Mutational analysis of a minibinder against a Methylobacterium nucleotidyltransferase

A tryptophan on one helix of the target, a nucleotidyltransferase from Methylobacterium, marks a largely nonpolar site bordered by charged side chains. The binder is an 81-residue minibinder that meets this site with two helices. All structures and binding effects described here are computed, not measured.

Target sequence: MSAETAIEILDSTFDLFKAMGSGIDLDLQWLEIAKRLQRVRAEARWSADLDFIAVKLKAHAAFYAGTYRRPSGPEPIDAAMARHLDEVVRHYSLLRAHLEQQLPAR

Starting binder: MSEEEEELLLYAIEYLLKSIDRKIEKGEITERTFELYDEVKETLKEFMKSEEGKKFEELKERIKKLIKKVEKKIKEYKKSQ

Predicted structure:
């Protein structure tokens, strides 16, 4: 139960997301991301704000994966994927910053 | 959260449920299929706790119907084992 452990798990989760690719079962990759975010939650002080950030991270990761297989709407595939990727990065950074605030004073 | 971000979350939930439905239709059911379904439901619950009001009611109704469909298929599969 430590913010350091939570950050390590979160960073490994983002590494897993960066390794998502075509030809692999993206649903199962998403499941692994979601399970690791549950471990992050278990290792840190948690709040509704962090829940919300984590839910958005999971959602954009799922939509990024879905865009590869099923282009959505009139938006070009390249733009849609870039937008969801940017949102995953943004929410990862937000979550990480909140966890860093829980680290012992230095 | 913007309305656009809320809508995208609901579409992601729908996408994942459709993927689960297809896996069941193809007979590609494993223990991980059930874990995926449980996680999708938990993610939706977490989202609904952070939201009030009636936005995106048509999309939410589609998701509820899809959950009923998938839940029925999972129960039928388990009874046939």
């Amino acid at each position: 139960m430590s913010a350091e452990t939570a950050i390590e798990i979160l960073d490994s989760t983002f590494d897993l997301f960066k390794a998502m690719g075509s030809g692999i079962d993206l649903d199962l990759q998403w499941l692994e991301i979601a399970k690791r975010l549950q471990r992050v939650r278990a290792e840190a002080r948690w709040s509704a704000d962090l829940d919300f950030i984590a839910v958005k991270l999971k959602a954009h990761a799922a939509f990024y994966a879905g865009t590869y297989r099923r282009p959505s709407g009139p938006e070009p595939i390249d733009a849609a994927m870039a937008r969801h990727l940017d949102e995953v990065v943004r929410h990862y950074s937000l979550l990480r910053a909140h966890l860093e605030q829980q680290l012992p004073a230095r | 959260m913007s309305e656009e971000e809320e809508e995208l979350l609901l579409y992601a939930i729908e996408y994942l449920l459709k993927s689960i439905d297809r896996k069941i239709e193809k007979g590609e059911i494993t223990e991980r299929t059930f874990e995926l379904y449980d996680e999708v439901k938990e993610t939706l619950k977490e989202f609904m706790k952070s939201e009030e009001g009636k936005k995106f009611e048509e999309l939410k109704e589609r998701i509820k119907k899809l959950i009923k469909k998938v839940e029925k298929k999972i129960k039928e599969y388990k009874k046939s084992q």

In the starting model, binder helix 1 runs past target F63, A59 and A62 toward D27, while helix 2 covers target W30 and L31 and reaches K35 and K58. Each mutant is made from, and compared with, the best design so far, called the parent.

E35→I replaces a helix 2 glutamate that forms a salt bridge with target K35. The mutation leaves the design a weaker binder in the prediction and is dropped. No reliable bound arrangement emerges, so loss of the charge pair is a plausible but unconfirmed cause.

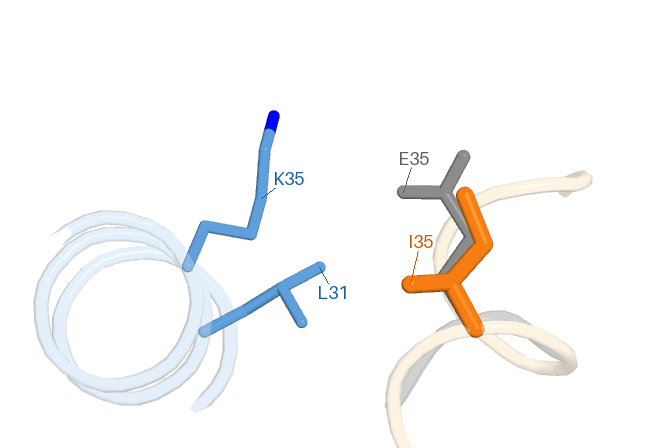
E35→I near target L31 and K35, with the old side chain in gray, the new one in orange and target residues in blue. Each close-up shows one of several predicted models, with close polar atoms joined by dashes; the text goes by what most predictions agree on, which may be fewer bonds.

E35→W exchanges the same partner of target K35 for a large aromatic residue. The computed result is probably a worse binder, and the parent stays. This mutant cannot be placed with confidence either. Both substitutions suggest that nonpolar bulk does not make up for the missing carboxylate.

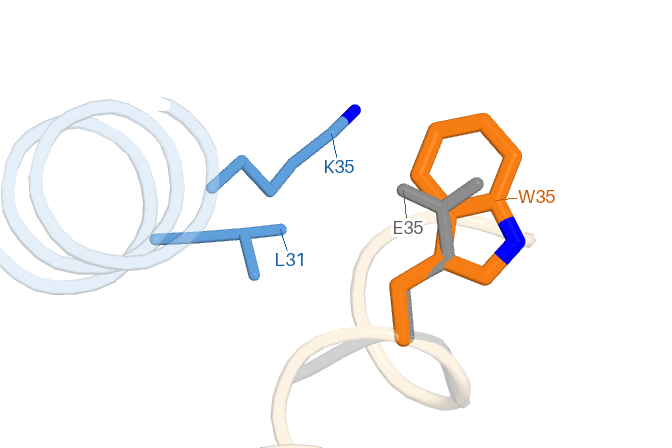
E35→W laid onto the parent's pose, beside target L31 and K35.

E4→D shortens a helix 1 side chain that pairs with target R83. Relative to the parent, the mutant is predicted to be an equivalent binder, and it is not adopted. D4 makes no lasting contact with the target, which suggests that this salt bridge contributes little in the starting design.

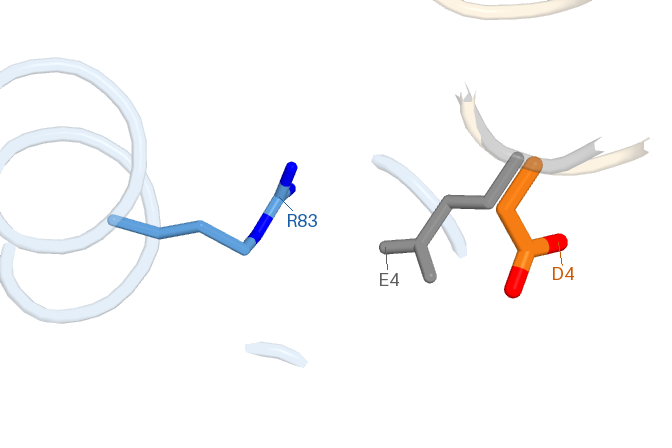
E4→D and target R83.

L9→F + K23→R + R32→K alters both helices. In the parent, L9 rests on target V55 and A59, K23 pairs with target D25 and D27, and R32 touches target L28 while pairing with E32. The variant is predicted to bind the target better and becomes the parent. F9 retains the leucine's partners, and R23 keeps its salt bridges while reaching target L28. K32 still pairs with target E32 but leaves L28 and lies near the like-charged K35. Binder S19 also gains packing against target D27. Fuller surface coverage may explain the gain, but no single mutation can be credited.

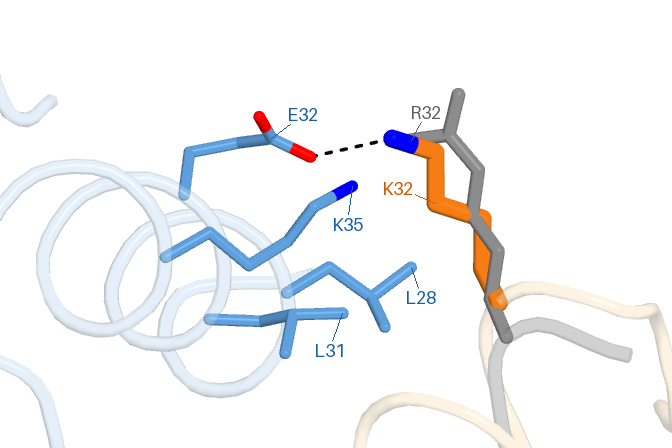
R32→K among target L28, L31, E32 and K35.

M1→Y + Y11→D + E46→D changes the N-terminal loop and both helices. M1 lies against target F52 and K56, and Y11 against target F63 and P71. E46 hydrogen-bonds to target Q38, touches V55 and pairs with K58. The combination leaves the design about as good a binder in the model and is not carried forward. Y1 and D11 have no stable partners, while D46 pairs with target R41 near the like-charged D51. The original contacts may be dispensable, or opposing effects may cancel.

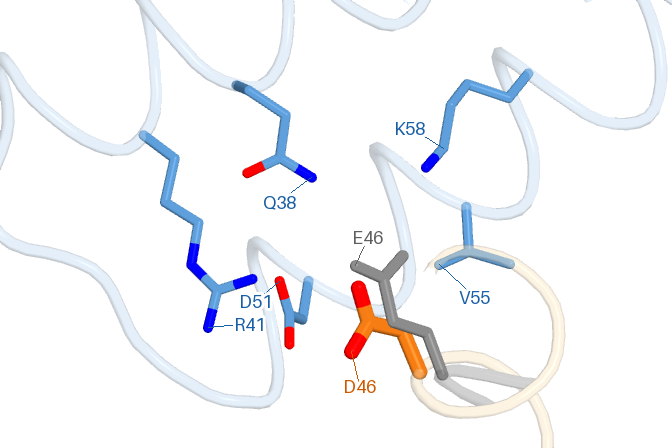
E46→D with target Q38, R41, D51, V55 and K58.

A12→L + R23→W + T43→Y introduces three bulkier side chains. A12 touches target F63, R23 engages target D25, D27 and L28, and T43 hydrogen-bonds to target K58. The prediction points to a far worse binder, so the parent is retained. No dependable model of the complex results. Crowding and loss of the arginine's charge are both possible causes, and this mutant cannot separate them.

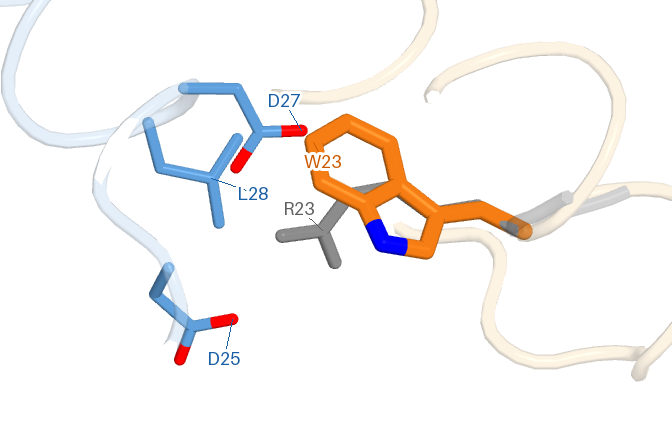
R23→W laid onto the parent's pose, near target D25, D27 and L28.

L16→F places an aromatic ring on helix 1, where leucine contacts target D27 and W30. Relative to the parent, the mutation makes a better predicted binder, and it is kept. F16 holds those contacts and extends to target A65, probably filling the space beside the tryptophan more completely. Elsewhere, binder E5 and F9 gain target F63, and binder L8 gains target T67. Some packing is lost, including that of binder F9 on target A59 and binder Y15 on target G66.

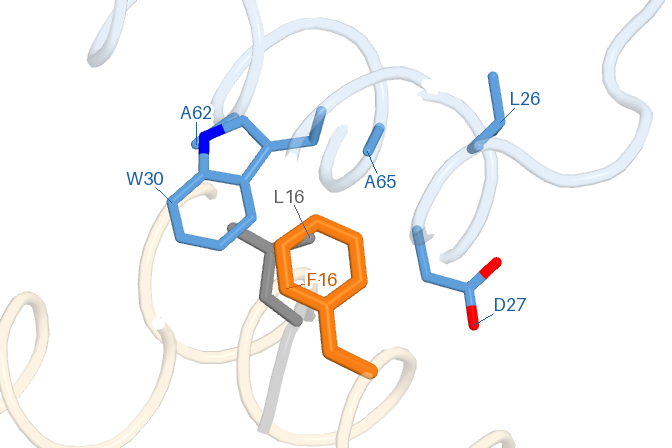
L16→F amid target L26, D27, W30, A62 and A65.

L8→F enlarges a helix 1 residue seated against target F63, T67 and R70. This variant is expected to bind the target worse and is discarded. F8 touches target F63 and H84, the binder shifts, and its Y11 loses target R70 and P71. The ring may be unable to fit the leucine's space without displacing the helix.

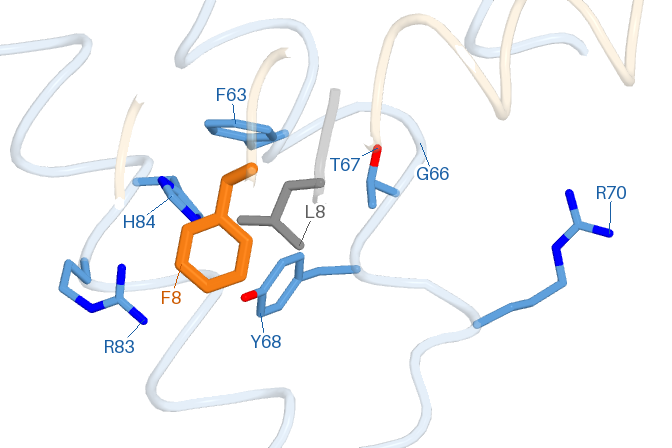
L8→F with nearby target residues including F63, T67, R70 and H84.

F16→I substitutes a β-branched aliphatic residue for the ring that meets target D27, W30 and A65. The change leaves a weaker predicted binder, and F16 stays. I16 keeps target D27 and W30 but touches A62 instead of A65. The binder moves, and its L8 loses target T67 and R70. The ring's reach therefore appears to help set the position of the whole helix.

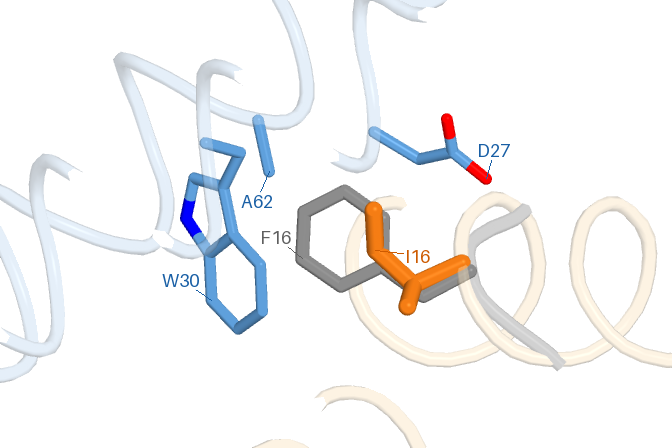
F16→I near target D27, W30 and A62, with the parent laid onto the new pose.

E5→F + Y11→M + T43→Q affects three contact residues. E5 lies on target F63, Y11 lies on target R70 and P71, and T43 touches target W30 while hydrogen-bonding to K58. By computation this is probably a much worse binder, and it is set aside. Its placement on the target is uncertain, so neither new contacts nor a responsible mutation can be identified.

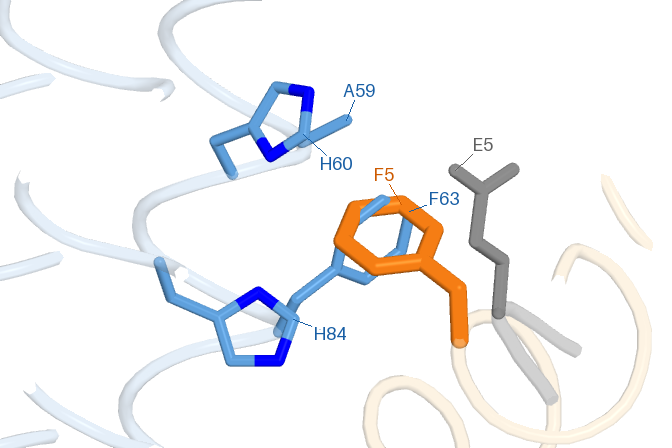
E5→F laid onto the parent's pose, with target A59, H60, F63 and H84.

F16→T puts a small polar residue in place of the ring contacting target D27, W30 and A65. Relative to the parent, which is retained, the mutant is a far poorer binder in the prediction. No trustworthy bound structure is obtained. Together with leucine and isoleucine, threonine suggests that this position benefits from a large nonpolar surface.

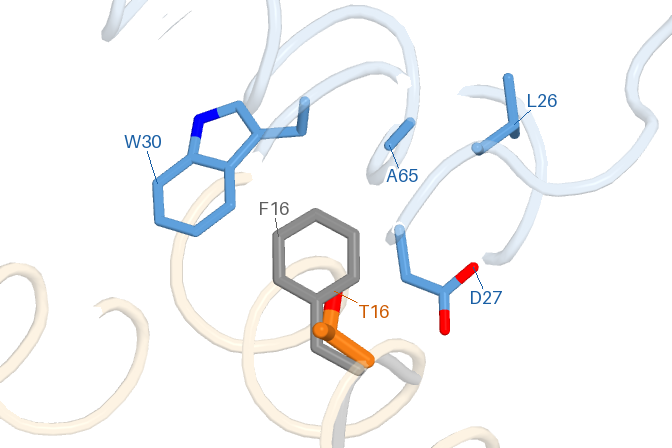
F16→T laid onto the parent's pose, beside target L26, D27, W30 and A65.

F47→L trims a helix 2 residue that rests on target A59. The variant is predicted to bind the target far better and becomes the parent. L47 still touches target A59, while binder F9 gains target A62 and binder Y15 gains target D27. The local contact does not explain so large a gain, although the smaller side chain may let the helices settle more closely onto the target.

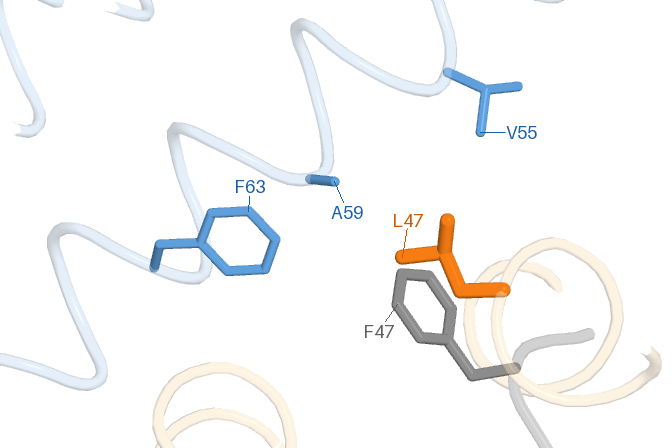
F47→L facing target V55, A59 and F63.

E39→V replaces a helix 2 glutamate that lies along target W30, L31 and A34 and forms a salt bridge with K58. The mutation leaves the design a much weaker binder in the model and is rejected. V39 keeps target W30 and L31 but reaches neither A34 nor K58. Glutamate seems to serve two purposes here, packing with its methylene groups and pairing with its charged tip.

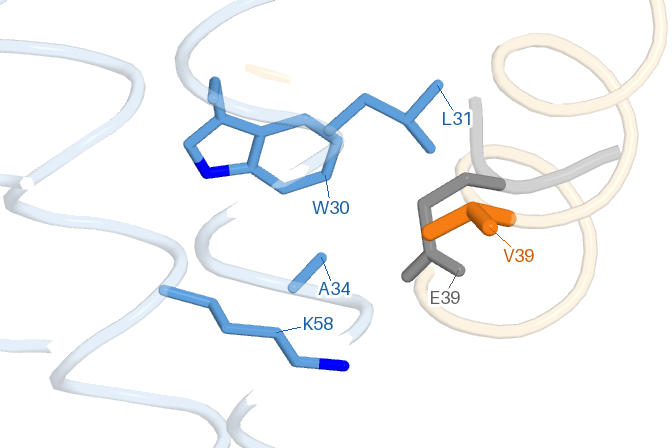
E39→V with target W30, L31, A34 and K58.

E5→D shortens the helix 1 glutamate lying against target F63. The computed outcome is probably a far worse binder, and E5 is retained. D5 still touches target F63 and even adds a salt bridge with R83. Farther away, binder Y15 loses its hydrogen bond to target R69, and binder V40 leaves target W30. The new charge pair may draw the binder into a less favorable fit, and aspartate's lower helix propensity may also contribute.

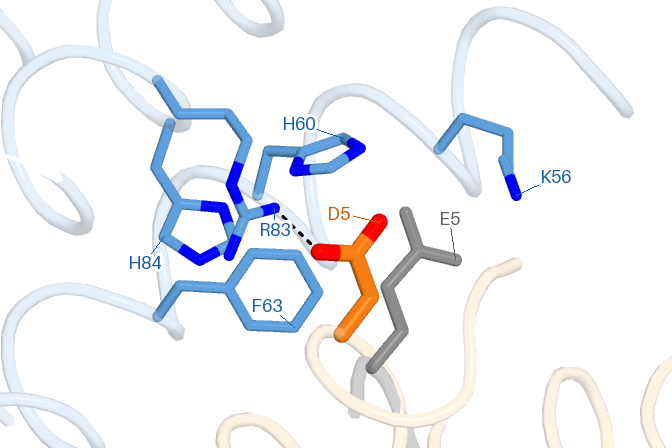
E5→D among target K56, H60, F63, R83 and H84.

L8→I moves the branch point of a side chain that contacts target F63, T67, R70 and H84. Relative to the parent, this makes a poorer predicted binder, so L8 stays. I8 touches target G66 in place of T67 and keeps the other partners. Binder F9 loses target A62, and binder Y15 loses target D27. As with phenylalanine at this position, shape appears to matter beyond hydrophobicity.

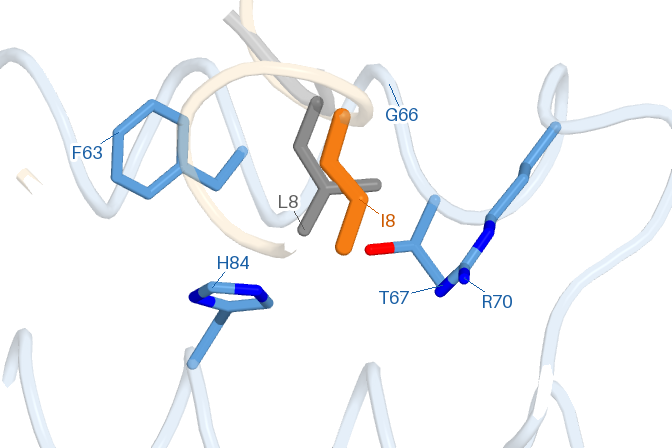
L8→I against target F63, G66, T67, R70 and H84.

Y15→W replaces a helix 1 tyrosine that sits against target L26, D27 and R69 and hydrogen-bonds to that arginine. The variant is expected to bind the target worse and is not kept. W15 preserves the packing partners but lacks the hydrogen bond, and binder L8, F9 and V40 each lose some packing. The tyrosine hydroxyl is a likely factor, though the larger ring may also disturb the fit.

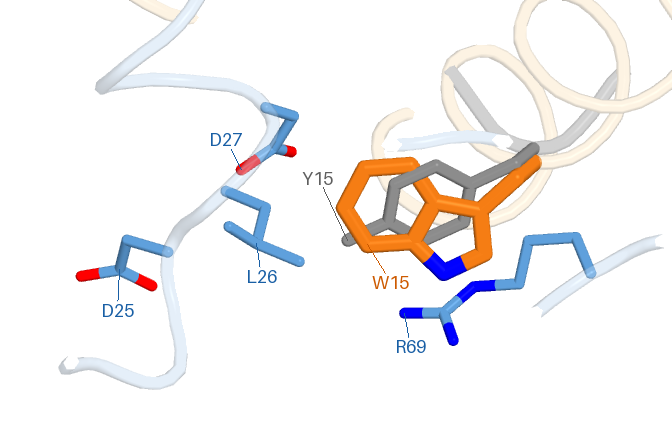
Y15→W beside target D25, L26, D27 and R69.

A12→L, now made alone, enlarges a helix 1 residue facing target A62 and A65. It leaves the design a weaker predicted binder, and the parent stands. L12 contacts target A59, A62 and F63, while binder M1 and E5 lose target F63 and binder E4 loses its salt bridge with target R70. Leucine probably acts as a wedge where alanine allows the helices to approach closely.

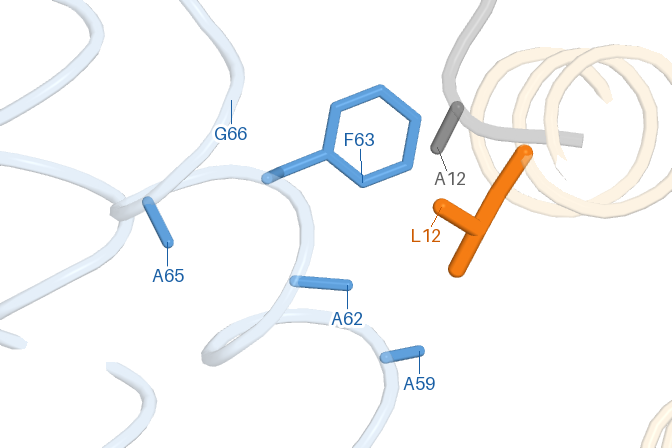
A12→L opposite target A59, A62, F63, A65 and G66.

The best design overall is the F47→L mutant, which carries L9→F + L16→F + K23→R + R32→K + F47→L. It is predicted to bind far better than the starting design, and its interface is modelled with confidence.

Final binder: MSEEEEELFLYAIEYFLKSIDRRIEKGEITEKTFELYDEVKETLKELMKSEEGKKFEELKERIKKLIKKVEKKIKEYKKSQ

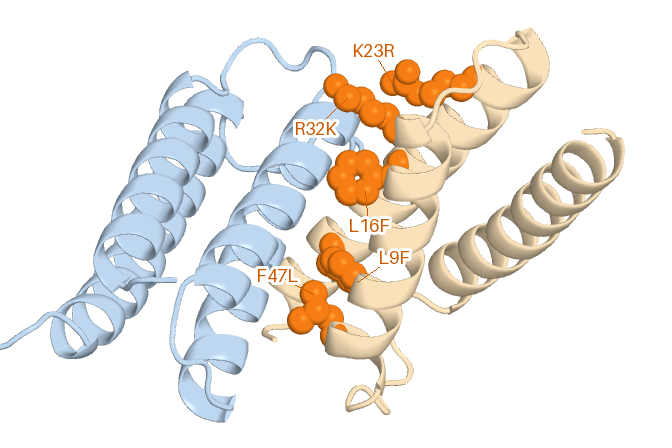
The final complex, with the target in pale blue, the binder in pale orange and side chains that differ from the start as orange spheres.

The predictions favor a binder whose helix 1 closely matches the target's shape. Among the residues tested, that means phenylalanine at position 16 against target W30 and A65, leucine at 8 beside target F63 and T67, and a small alanine at 12 opposite target A62. Tyrosine at 15 supplies a hydrogen bond to target R69, and glutamate at 5 lies along target F63. Binder F9, R23 and K32 are supported only as a group. On helix 2, the predictions favor leucine over phenylalanine at position 47, facing target A59, and glutamates at 35 and 39 to pair with target K35 and K58.

The changes to avoid in the binder are nonpolar replacements for E35 or E39, smaller side chains at 16, added bulk at 12 or 47, and a ring at 8. Even conservative mutations such as L8→I, E5→D and Y15→W reduce predicted binding, whereas E4→D near the end of the helix is tolerated. Within the interface, this target appears to require a particular side-chain length and shape as well as suitable charge or hydrophobicity.